# Fitting a nanobody to the helical surface of a Lacal_2735 family protein

A small helical protein poses an awkward chemical problem for a binder. Its nonpolar side chains lie among charged and polar ones that are comfortable in water, and covering one kind usually means covering some of the other. A binder has to gain enough from the fit to pay for the water it displaces.

Our target was a bacterial Lacal_2735 family protein, with this sequence: MFGWLRRNPKKKLELQYAQKLEAARDAQRNGDIQSFATLTSEAEEILKELDRLAEAAQDDCGQA

The binder was a nanobody, which began as: QVQLVETGGGLVQPGGSLRLSCTASGFSFKFYVMNWVRQAPGKGLEWLSGIGYNPDQTSYADSVKGRFTISRDNAKNTLYLQMNSLQPDDTAVYFCARARTFFISKSIDAFDYWGQGTQVTVSS

All the structures here were computed, and the effect of each mutation was inferred from the predicted interface, so nothing was measured. Residues are numbered sequentially along each chain, with no antibody numbering scheme. A script chose the mutations and made each variant from the best design so far, which I'll call the reference. At the outset, the nanobody could not be placed on the target with any confidence.

## The CDR1 loop

The first variant carried K30R, and its computed binding was about the same as that of the starting design. This mutation kept a positive charge in CDR1 while exchanging an amine for a broader guanidinium group. Neither design had a reliable placement on the target, so there were no contacts to interpret. The reference kept K30.

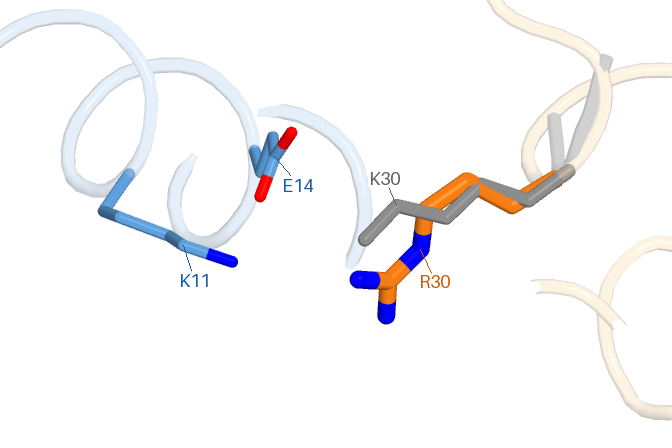
K30R near target K11 and E14, with the old side chain in gray, the new one in orange and the target's residues in blue. Here and below, any dashes link polar atoms that lie close in one sampled model; only those that persist from model to model count as bonds in the text.

G26F, earlier in the same loop, appeared beneficial to predicted binding. The nanobody now took up a defined position, with F26 lying against target Q58 and hydrogen bonding to it through the backbone. Glycine has no side chain to bury and leaves a loop flexible, so the ring may have supplied useful surface, a steadier loop, or both. This variant became the reference.

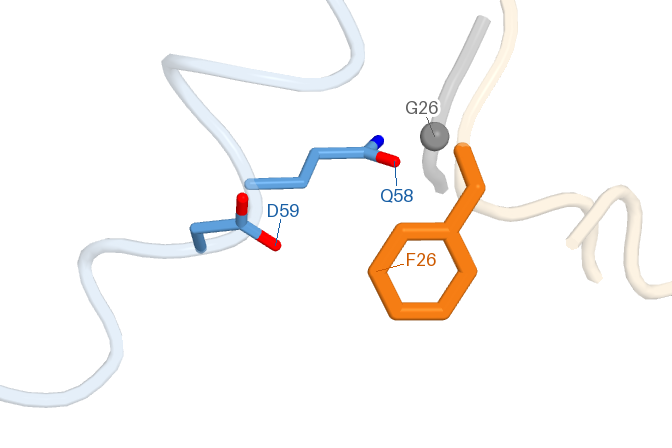
G26F beside target Q58 and D59.

Next came S28A, also in CDR1, which outperformed the reference in the prediction. Serine had made hydrogen bonds to target D51 and to the backbone of target L50 and D51. Alanine gave up the hydroxyl's bonds, but it still rested on L50 and kept its own backbone bond to D51.

Why might losing hydrogen bonds help? A hydroxyl must shed water to enter an interface, and perhaps these bonds did not repay that cost, though the contacts alone cannot settle it. A28 was carried forward.

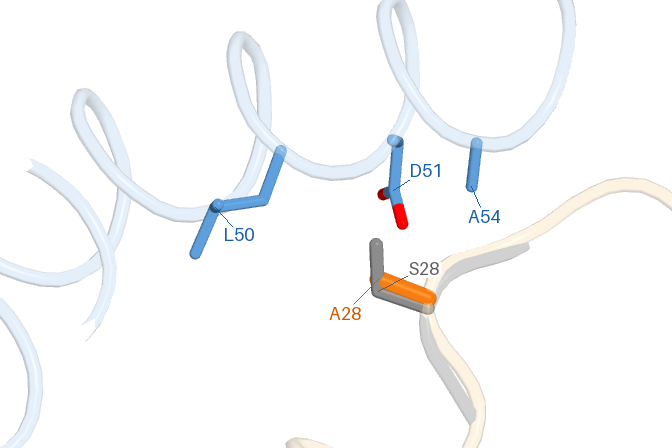
S28A with target L50, D51 and A54.

## CDR3 and CDR1 along the helices

Checked in silico, F103Y looked like a downgrade. In CDR3, F103 had lain against target R25 and F36, whereas tyrosine kept the contact with R25 and lost F36. The two side chains differ by just a hydroxyl, which suggests that the extra polar group shifted the ring away from its aromatic partner. F103 stayed.

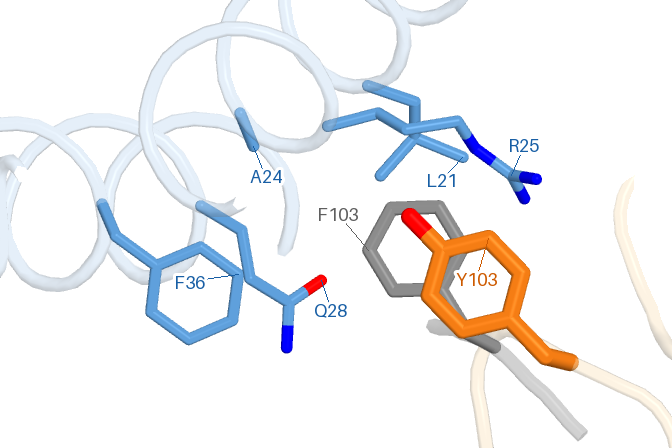
F103Y among target L21, A24, R25, Q28 and F36.

Given F31M in CDR1, the next variant was expected to surpass the reference in binding the target. Phenylalanine had touched target E14, Y17 and L50, with a backbone hydrogen bond to Y17. Methionine preserved all of this and also reached target L47. Elsewhere, binder K30 came to rest on target E14, while binder Y53 lost contact with target L21. A flexible nonpolar chain may have followed this surface more closely than a rigid ring could, and M31 joined the reference.

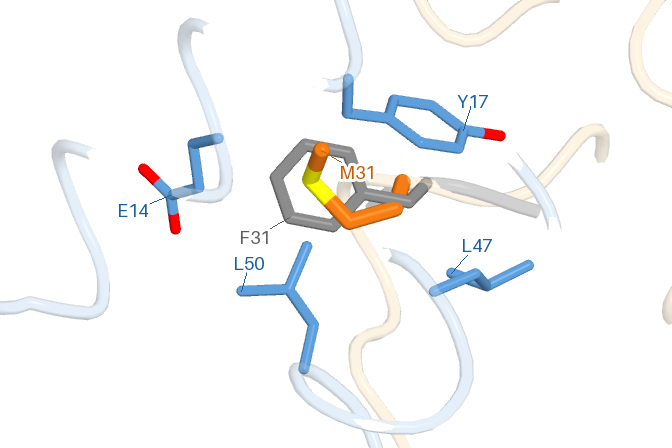
F31M surrounded by target E14, Y17, L47 and L50.

With F26T, predicted engagement of the target waned. Threonine still touched target Q58, but the backbone hydrogen bond to that residue was gone. A short, branched side chain offers less surface than a ring and favors different backbone angles, and either difference could have mattered. The reference was unchanged.

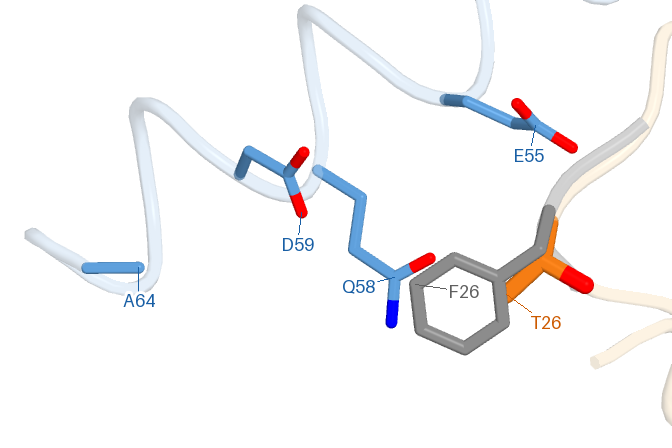
F26T near target E55, Q58 and D59.

For F26W and Y32H together, both in CDR1, the computed result was tighter binding. Tryptophan retained the packing and backbone bond at target Q58 and spread onto target E55 and D59. Histidine did what tyrosine had done, lying against target L47 and D51 and hydrogen bonding to D51. A close approach between two positive charges, binder K30 and target K11, also disappeared.

The broader ring is a tempting explanation, since even polar side chains have carbon atoms for it to cover. But the mutations arrived together, so neither could take the credit alone. Both were carried forward.

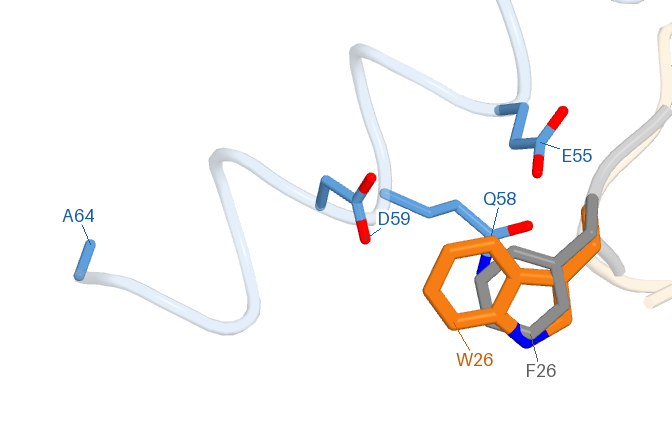
F26W alongside target E55, Q58 and D59.

The CDR3 pair R98K and F103L appeared severely detrimental to predicted binding. R98 had only grazed target D51, while F103 by now lay against target L21, R25 and F36. Neither replacement held a steady contact with the target. The losses extended to other positions, as binder K30 came off target E14 and binder F102 came off target Y17. This variant could not show how the blame was divided, and neither mutation was kept.

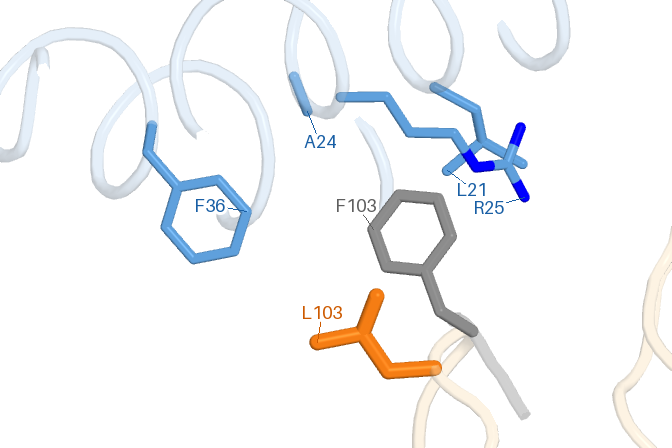
F103L with target L21, A24, R25 and F36.

F103I, made on its own, underperformed the reference by a wide margin in the prediction. Isoleucine found no lasting contact where phenylalanine had met target L21, R25 and F36. Target Y17 lost both its backbone bond from binder M31 and its packing with binder F102, and binder Q57 lost its hydrogen bond to target R25. Being hydrophobic was apparently not enough here. The reach and flat face of the ring may have helped to seat the other loops too, and F103 remained.

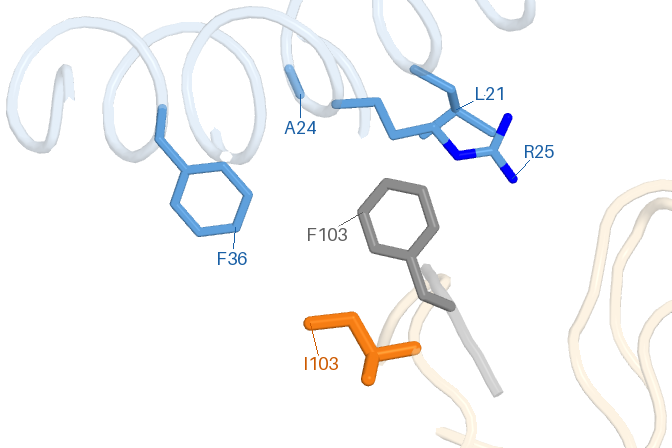
F103I with target L21, A24, R25 and F36.

## Around the target's acidic side chains

When K30H was checked computationally, it looked like a step down. Lysine had packed against target E14 and formed a salt bridge with it. Histidine still touched E14, but offered a hydrogen bond in place of the ion pair. Because histidine is shorter and mostly uncharged at neutral pH, the likely cost was the lost attraction to the carboxylate. The reference kept its lysine.

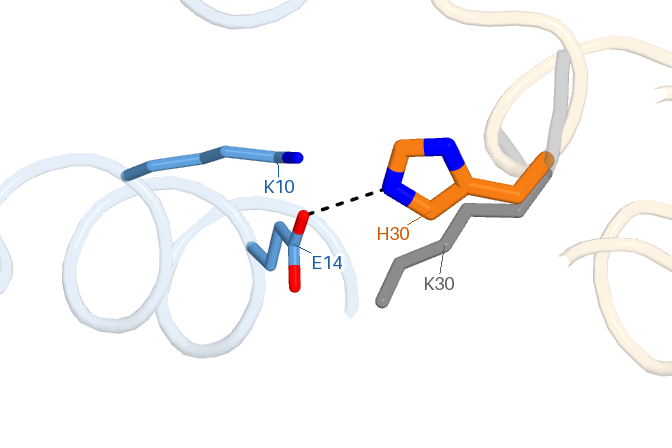
K30H near target K10 and E14.

Given W26S, the nanobody was expected to fall short of the reference in binding. Tryptophan had covered target E55, Q58 and D59, whereas serine merely brushed target D51, A54, E55 and Q58 and lacked the backbone bond to Q58. As with threonine, a small polar side chain seemed a poor substitute for a ring, even in such polar surroundings. W26 was retained.

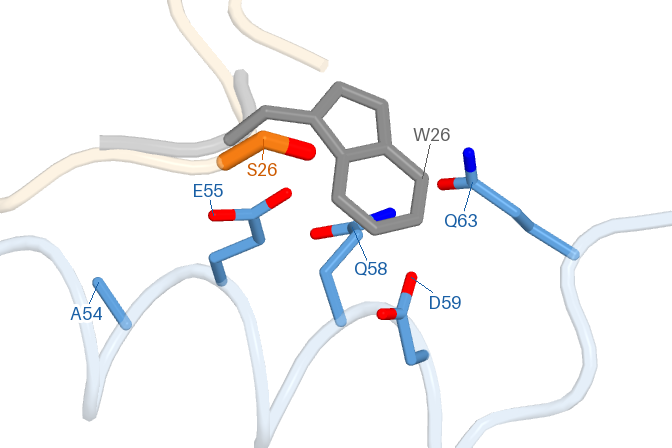
W26S beside target A54, E55, Q58 and D59.

With H32L in CDR1 and F103L in CDR3, modelled engagement of the target fell sharply, and the complex no longer had a trustworthy arrangement. A leucine side chain could not reproduce the hydrogen bond from H32 to target D51, nor the flat ring that F103 had laid against target L21, R25 and F36. Either loss might have contributed. F103L had now appeared in two much poorer variants, but each time with a partner, so its own effect was not isolated. Both mutations were dropped.

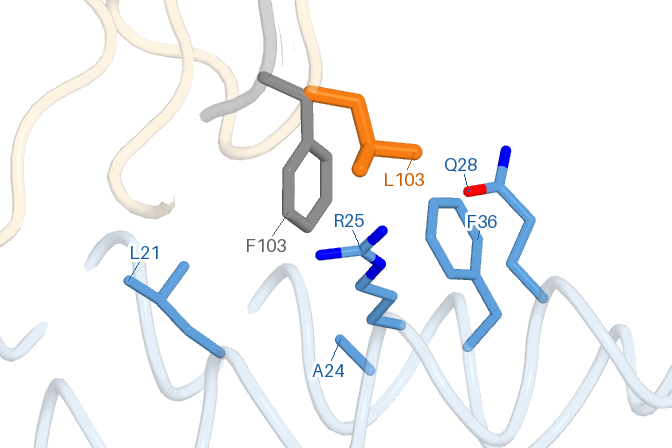
F103L among target L21, A24, R25, Q28 and F36.

For W26G, which restored the starting residue, the computed binding was weaker. Glycine kept the backbone hydrogen bond to target Q58 but lost the packing against target E55, Q58 and D59. That separation was instructive: the bond survived and the design still slipped, which suggests that the side chain's own surface mattered. The reference stayed as it was.

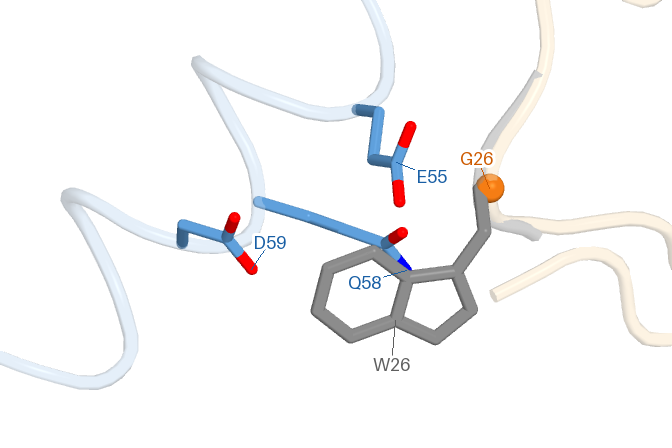
W26G next to target E55, Q58 and D59.

M31R appeared highly damaging to predicted binding. Methionine had fitted among target E14, Y17, L47 and L50, but with arginine the nanobody could not be placed reliably. You might have expected nearby E14 to welcome a positive charge. The rest of that neighborhood, however, was an aromatic ring and leucines, and burying a guanidinium group there was probably too costly. M31 stayed.

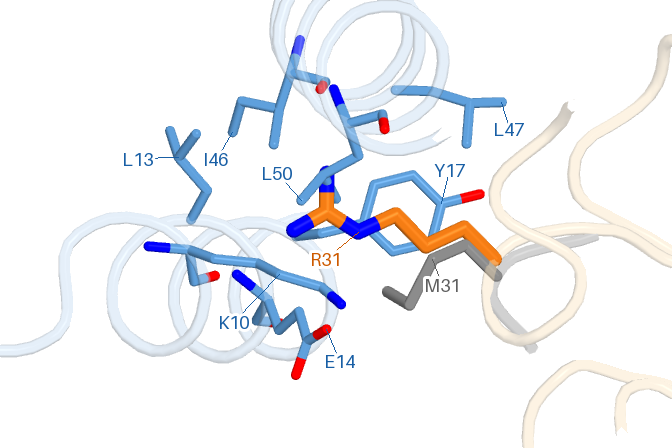
M31R, with the variant laid onto the earlier design's pose, near target E14, Y17, L47 and L50.

## The CDR2 and CDR3 loops

Y53H, in CDR2, roughly matched the reference in the prediction. Tyrosine at this stage lay against target Y17, A18 and L21, and the smaller histidine kept Y17 and A18 while losing L21. Binder K30 also came close to the like charge of target K11 again. Neither shift made a clear difference, so this position seemed able to tolerate a smaller ring. With no gain, the reference kept Y53.

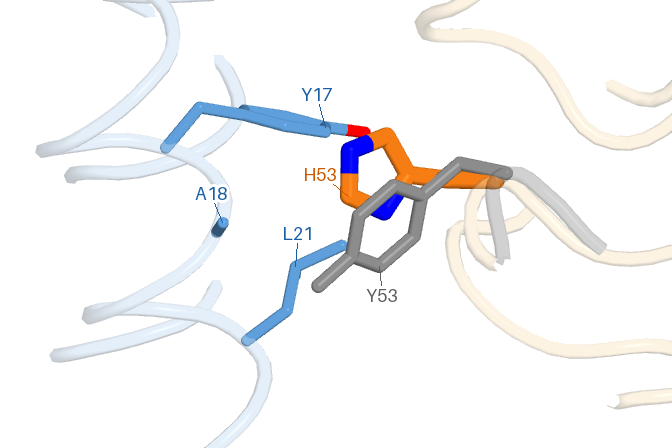
Y53H beside target Y17, A18 and L21.

Examined in silico, F103Q looked like a poorer binder. Glutamine exchanged the packing against target L21, R25 and F36 for a hydrogen bond to target Q28. Its neighbor, binder F102, picked up target F36 but left target Y17 and A43, and binder Q57 lost its bond to target R25.

Notice that this polar residue cost less than hydrophobic isoleucine had. The new hydrogen bond and the shift of F102 may have compensated in part, though not enough to displace F103 from the reference.

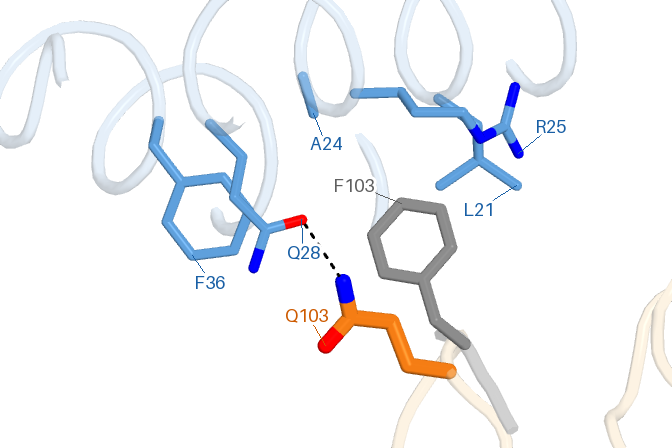
F103Q with target L21, R25, Q28 and F36.

Given R98F, the variant was expected to fall far short of the reference, and no dependable placement emerged. Arginine had made only glancing contact with target D51, so its direct contacts do not explain so large a loss. An arginine at the base of CDR3 often helps support the loop, and its charge may also have suited the acidic surface nearby. If so, lysine might not have served equally well, although R98K was seen only alongside another mutation. R98 was kept.

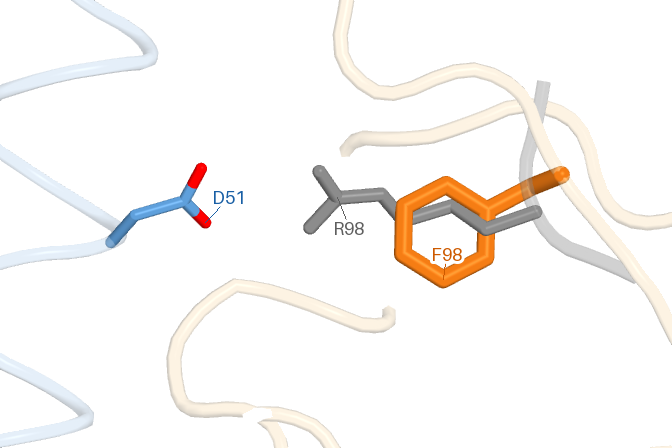
R98F, with the variant laid onto the earlier design's pose, near target D51.

## The whole interface

The best design overall was the reference established by F26W and Y32H. It differed from the start by G26W, S28A, F31M and Y32H, all in CDR1. It was predicted to bind far better than the starting design, with a confidently modelled interface, although whether it really binds is unknown.

Its sequence was: QVQLVETGGGLVQPGGSLRLSCTASWFAFKMHVMNWVRQAPGKGLEWLSGIGYNPDQTSYADSVKGRFTISRDNAKNTLYLQMNSLQPDDTAVYFCARARTFFISKSIDAFDYWGQGTQVTVSS

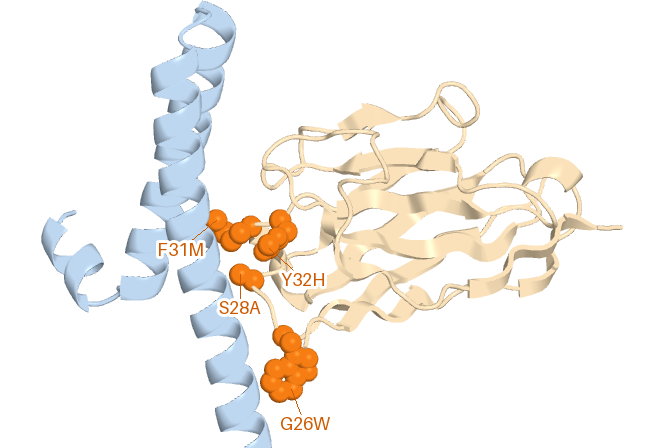
The whole final complex, with the target in pale blue, the binder in pale orange and the side chains that differ from the start as orange spheres.

So what did this target want from a binder? In CDR1, the predictions favored a large aromatic side chain at position 26, covering target E55, Q58 and D59, and a small nonpolar one at 28, against target L50. They favored a positive charge at 30 for target E14, and a flexible hydrophobic chain at 31, among target Y17, L47 and L50. At 32, both histidine and tyrosine supplied a ring that met target L47 and hydrogen bonded to target D51.

In the other loops, the predictions favored phenylalanine at 103, against target L21, R25 and F36, over every replacement tried, and they favored keeping arginine at 98 despite its slight contact. Position 53 accepted either tyrosine or histidine. Binder F102 lay across target Y17, L21, T40, A43 and E44, and binder Q57 hydrogen bonded to target R25, though neither was ever mutated.

The choices to avoid, according to the predictions, were small residues at 26, histidine at 30, and tyrosine or glutamine at 103. The costliest single mutations put a charge at 31, a branched aliphatic chain at 103, or phenylalanine in place of the arginine at 98.